Scientist: The target is a nuclear transport factor 2 family protein from Nocardia: MSVVPEEVQALLDKQSIREQIVRLARGEDRRDAVAITASFWKDATTDFGIFSGSFDDYLNWVVPGSPAVILTQHMLGQTLVELDGDIGLAETYVDAYHRVDMGEGERDISLGGRYLDRFERRDGQWRIAKRTMLYDWVREGGDAADWSKGILGAELTGRRYIGRTSGDHSATFFGTRASS

The starting nanobody, numbered sequentially, is: DVQLVESGGGLVQPGGSLRLSCAASGRSIKYLVTGWFRQAPGKEREFVVAIFPNGNTKDAVSLEGRFTISRDNAKNTVYLQINSLRPEDTAVYYCASDQAGFLLSRYGRVAAGYWGQGTLVTVSS

How does it sit?

Colleague: It has no dependable placement, so its contacts are unknown. All structures here are modeled, and every binding effect is a prediction, not a measurement.

Scientist: What does mutating the nanobody with Lys30Tyr + Tyr114Trp, in CDR1 and CDR3, do?

Colleague: The ranking is essentially unchanged and the placement still uncertain. The starting design remains the baseline.

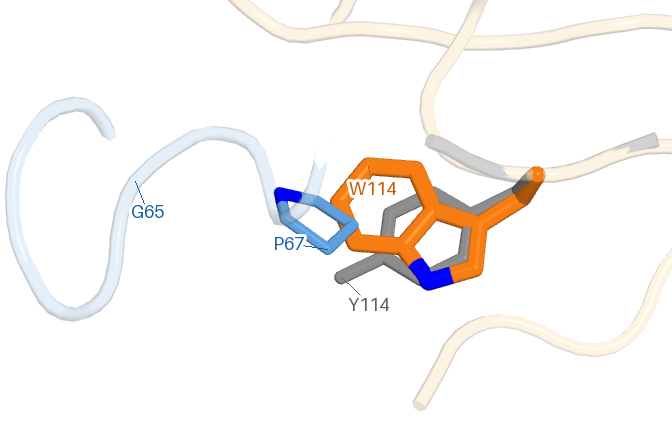
Tyr114Trp near target Gly65 and Pro67, with the old side chain gray, the new one orange and target residues blue. Here and below, any dashes link polar atoms that lie close in one sampled model; only those that persist from model to model count as bonds in the text.

Scientist: And Asn54Tyr in CDR2 + Tyr114Thr?

Colleague: That mutant ranks lower, with no reliable contacts to explain why.

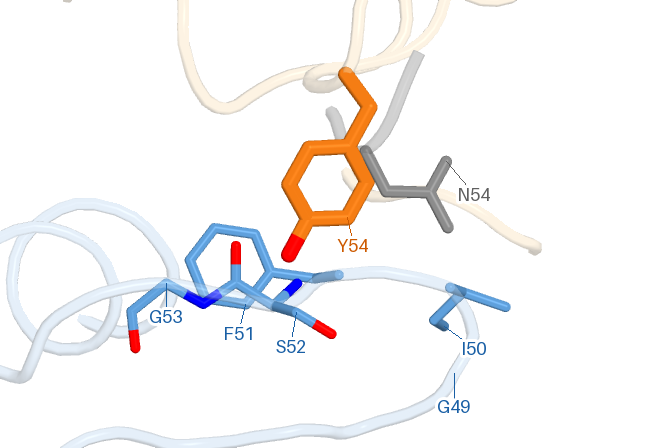
Asn54Tyr near target Gly49, Ile50 and Phe51.

Scientist: What about Asp98Leu + Leu103Lys, both in CDR3?

Colleague: Removing an acid and adding a base this way is predicted to be damaging. The docking stays unresolved.

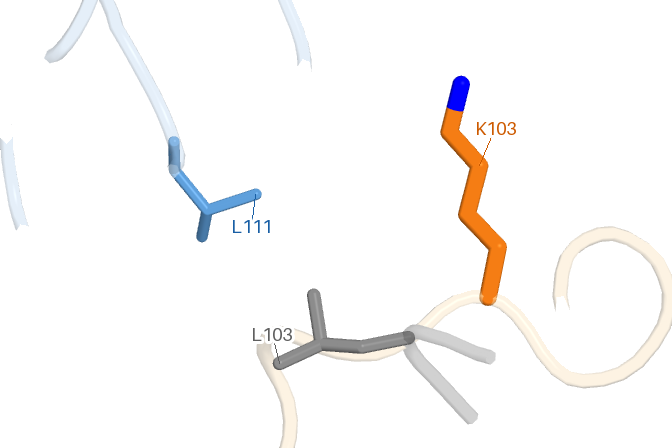
Leu103Lys near target Leu111.

Scientist: Tyr31His in CDR1 + Asn54Ser?

Colleague: These smaller side chains come out behind in the prediction, again without a clear placement.

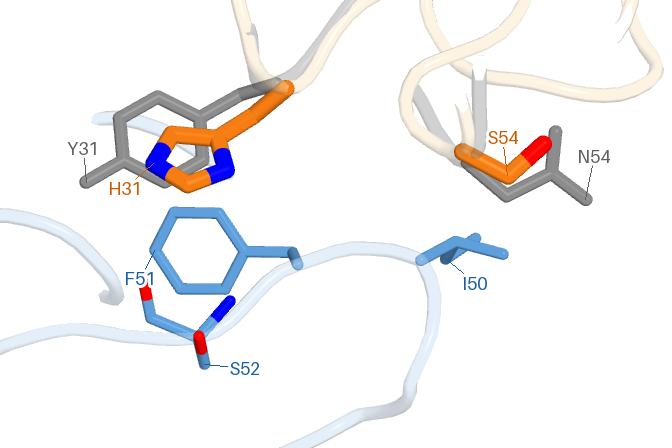
Tyr31His + Asn54Ser near target Ile50, Phe51 and Ser52, with the old binder overlaid on the new pose.

Scientist: How about Val33Pro + Pro53Trp + Ala100Asp + Gly101Phe, spanning the three loops?

Colleague: It underperforms in silico and remains unplaced. No single mutation can be blamed.

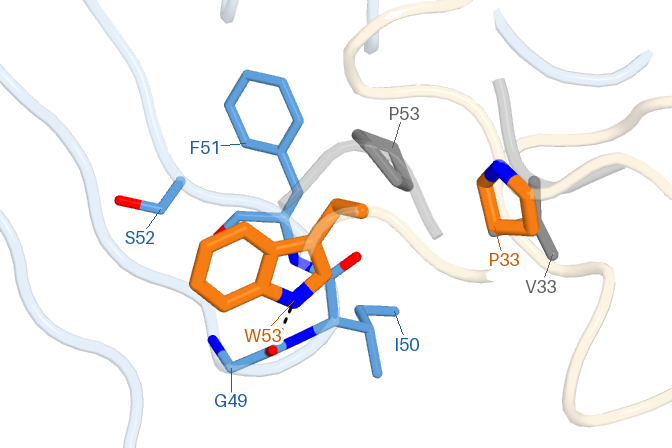
Pro53Trp and Val33Pro near target Gly49, Ile50 and Phe51.

Scientist: Asp98Glu + Arg106Met, in CDR3?

Colleague: Lengthening the acid and dropping the positive charge is predicted to be tolerated, but brings neither a gain nor a defined interface.

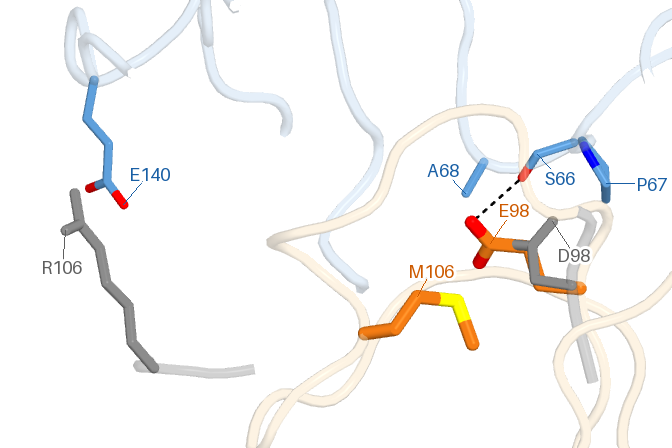
Asp98Glu + Arg106Met with target Ser66, Pro67, Ala68 and Glu140.

Scientist: And Tyr31Gln + Asp98Tyr?

Colleague: It ranks lower, with the docking too uncertain to say why. The baseline is still the original.

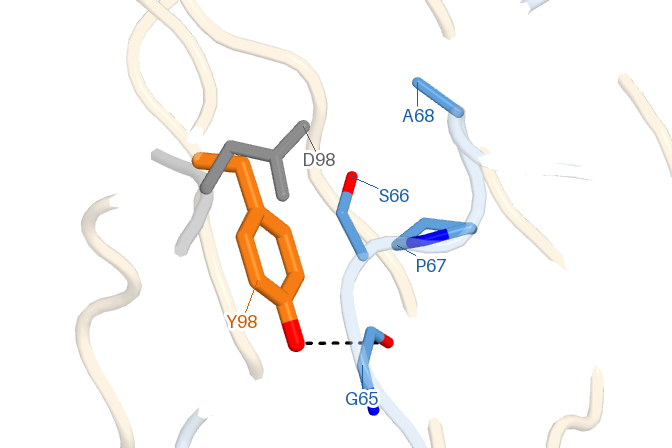
Asp98Tyr near target Gly65, Ser66 and Pro67.

Scientist: What happens with Arg106Lys + Ala112Lys, in CDR3?

Colleague: This comes out ahead in the prediction and becomes the baseline, now with a credible placement. Lys106 forms a salt bridge with target Glu140. Lys112 rests against target Ala68 and Asp101, making a backbone-to-backbone hydrogen bond with the latter. Lysines plausibly suit these acidic partners, though their contributions can't be separated.

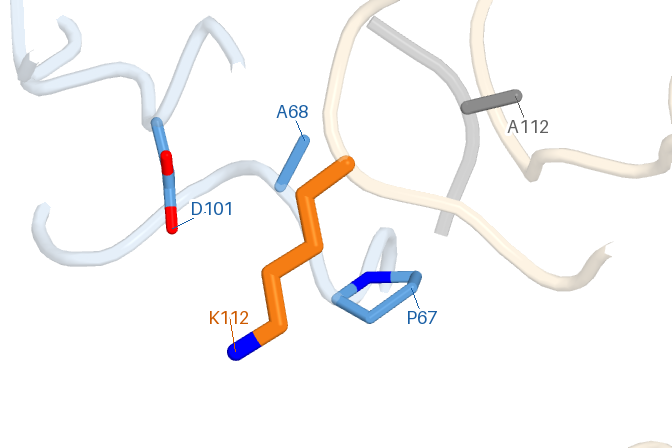
Ala112Lys near target Pro67, Ala68 and Asp101, with the old binder overlaid on the new pose.

Scientist: And Phe52Tyr + Gly101Phe? Phe52, in CDR2, lies against target Ile50, while Gly101 has no consistent partner.

Colleague: The pair is predicted to be advantageous and is carried forward. Tyr52 loses steady contact, but Phe101 reaches target Leu111, and the nanobody's Asp98 meets target Ser66. A ring covering hydrophobic surface that glycine couldn't reach may explain the gain.

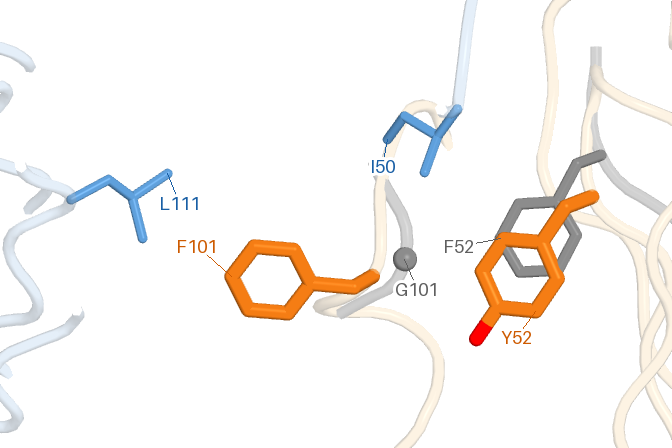
Gly101Phe + Phe52Tyr with target Ile50 and Leu111.

Scientist: What about Phe101Tyr + Lys106Phe? The old residues touch target Leu111 and Glu140, respectively.

Colleague: It underperforms in silico, and the placement becomes uncertain again. Perhaps this baseline depends on the Lys106 salt bridge, but that isn't isolated.

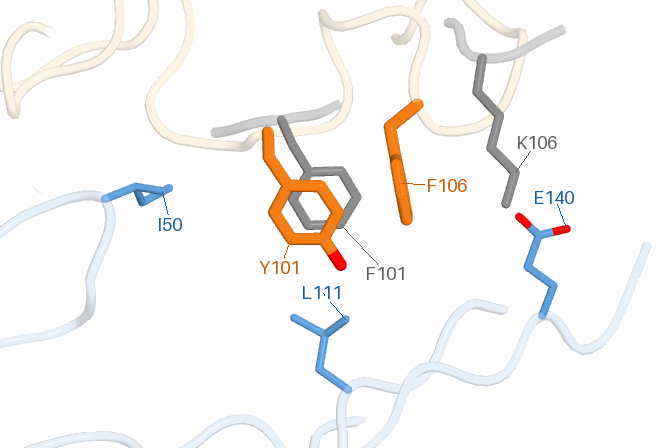
Phe101Tyr + Lys106Phe with target Ile50, Leu111 and Glu140.

Scientist: Lys30His + Tyr114Trp? Lys30 has no stable contact, and Tyr114 leans on target Pro67.

Colleague: The mutant ranks lower. His30 finds no partner either, Trp114 keeps target Pro67, and the nanobody's Pro53 gains packing against target Ile50. These contacts don't explain the drop.

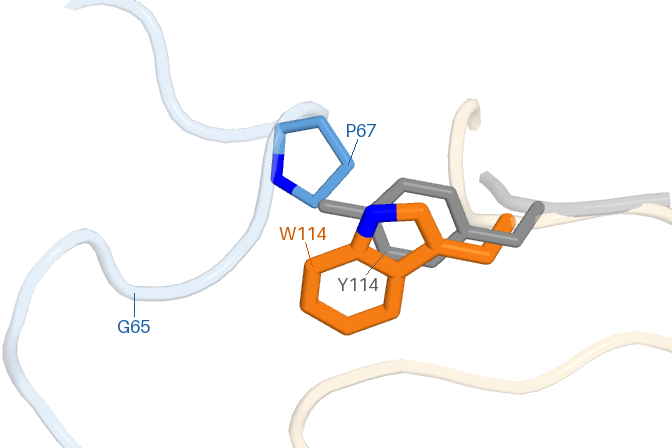
Tyr114Trp near target Gly65 and Pro67.

Scientist: How does Asn54Tyr + Gln99His fare? Asn54 has packing and a backbone hydrogen bond with target Ile50. Gln99, in CDR3, hydrogen-bonds with target Trp61 and nestles against it, Gly65 and Ser66.

Colleague: It is predicted to be damaging. Tyr54 spreads over target Gly49, Ile50 and Phe51 but loses the backbone bond. His99 gives up target Gly65 and some bonding to Trp61. The nanobody's Ala100 gains target Ile50, while its Arg109 loses a salt bridge to target Glu104. Extra packing apparently doesn't repay the lost polar contacts.

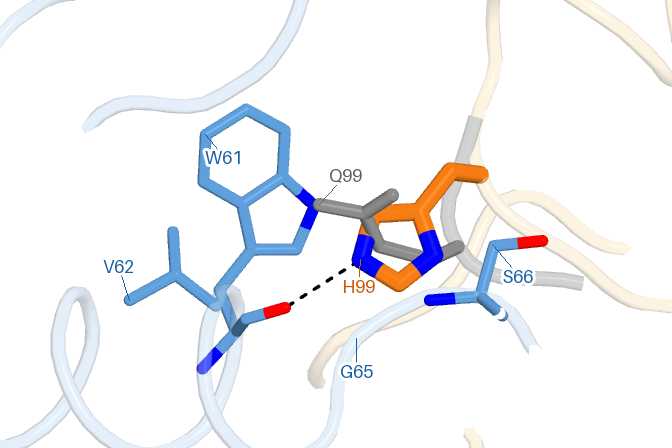
Gln99His near target Trp61, Gly65 and Ser66.

Scientist: And Pro53Met + Lys106His? Pro53 just grazes target Ile50, and Lys106 pairs with target Glu140.

Colleague: That comes out behind in the prediction. Met53 reaches target Ile50, Phe51 and Trp61, but His106 trades the salt bridge for contact with target Met102. CDR3 also rearranges: Phe102 leaves target Val69 and Val100 and displaces Phe101 from target Leu111, while Leu103 takes up target Val100. That disruption may outweigh the methionine's packing.

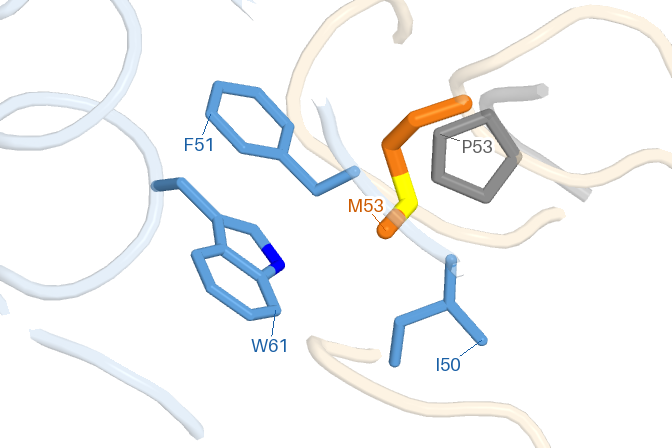
Pro53Met near target Ile50, Phe51 and Trp61.

Scientist: What about Ala100Gly + Tyr114Trp? Ala100 lacks a steady partner, and Tyr114 rests on target Pro67.

Colleague: It outperforms the baseline in silico and replaces it. Gly100 brushes target Ile50 and Trp61, while Trp114 stays on target Pro67. The nanobody's Tyr31 and Gln99 gain hydrogen bonds to target Asn60. At target Ser66, Asp98 and Gln99 lose packing but Gln99 gains a backbone bond, while losing one to target Trp61. Since Tyr114Trp brought no gain in earlier pairings, glycine may be letting the loop reseat, though it isn't tested alone.

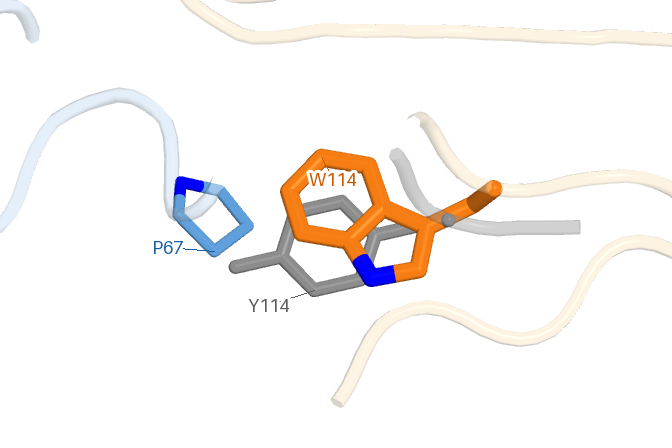
Tyr114Trp beside target Pro67.

Scientist: And Lys30His + Val33Thr + Phe101Tyr + Lys106Phe? In this baseline, Lys30 forms a salt bridge with target Asp57, and Phe101 sits among target Ile50, Trp61, Leu111 and Tyr135. Val33 and Lys106 have no lasting contacts.

Colleague: This mutant ranks higher and is kept. Tyr101 retains that packing and adds a hydrogen bond to target Tyr135. His30 only skims target Asp57, Phe106 only skims target Ile109, and Thr33 makes no steady contact. The nanobody's Arg109 comes near target Arg107, a possible repulsion. Phe101Tyr + Lys106Phe fell behind earlier, but here Lys106 has no salt bridge to lose, which may let the new hydroxyl pay off.

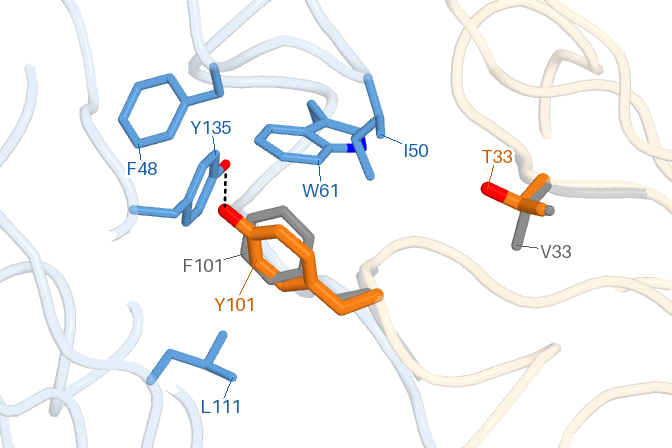
Phe101Tyr and Val33Thr with target Ile50, Trp61, Leu111 and Tyr135.

Scientist: Which design is best overall?

Colleague: That one, which ranks far above the start, with a moderately confident predicted interface: DVQLVESGGGLVQPGGSLRLSCAASGRSIHYLTTGWFRQAPGKEREFVVAIYPNGNTKDAVSLEGRFTISRDNAKNTVYLQINSLRPEDTAVYYCASDQGYFLLSFYGRVAKGWWGQGTLVTVSS

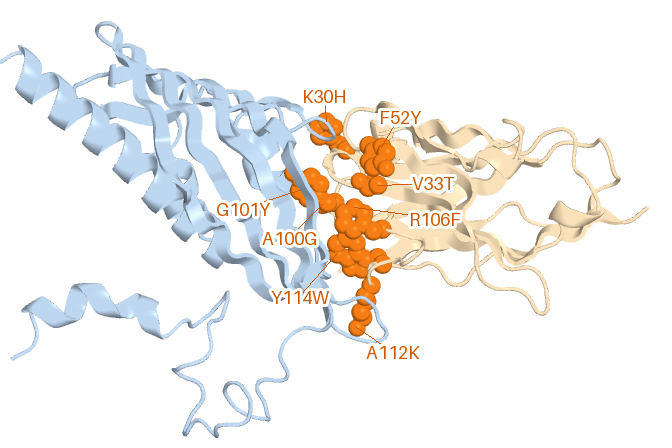
The final complex, with the target pale blue, the nanobody pale orange and side chains that differ from the start as orange spheres.

Scientist: So what does this target want from a binder?

Colleague: The predictions favor CDR3 aromatics on its hydrophobic surface: Tyr101 against target Ile50, Trp61, Leu111 and Tyr135, and Phe102 against target Val69, His98, Val100 and Ile109. They go with a small residue at nanobody position 100 and a ring at 114 over target Pro67.

Polar partners surround these. The nanobody's Tyr31 hydrogen-bonds to target Asp57 and Asn60, Asn54 to the backbone of target Gly49 and Ile50, Asp98 to target Ser66, and Gln99 to the backbone of target Asn60, Trp61 and Ser66. Lys112 supplies a positive charge for target Asp101.

The predictions argue against trading those hydrogen bonds for bulk, or adding packing that unseats the CDR3 aromatics. Because the mutations come in groups, these preferences are inferences, and a pair that falls behind on one baseline can belong to a gain on another.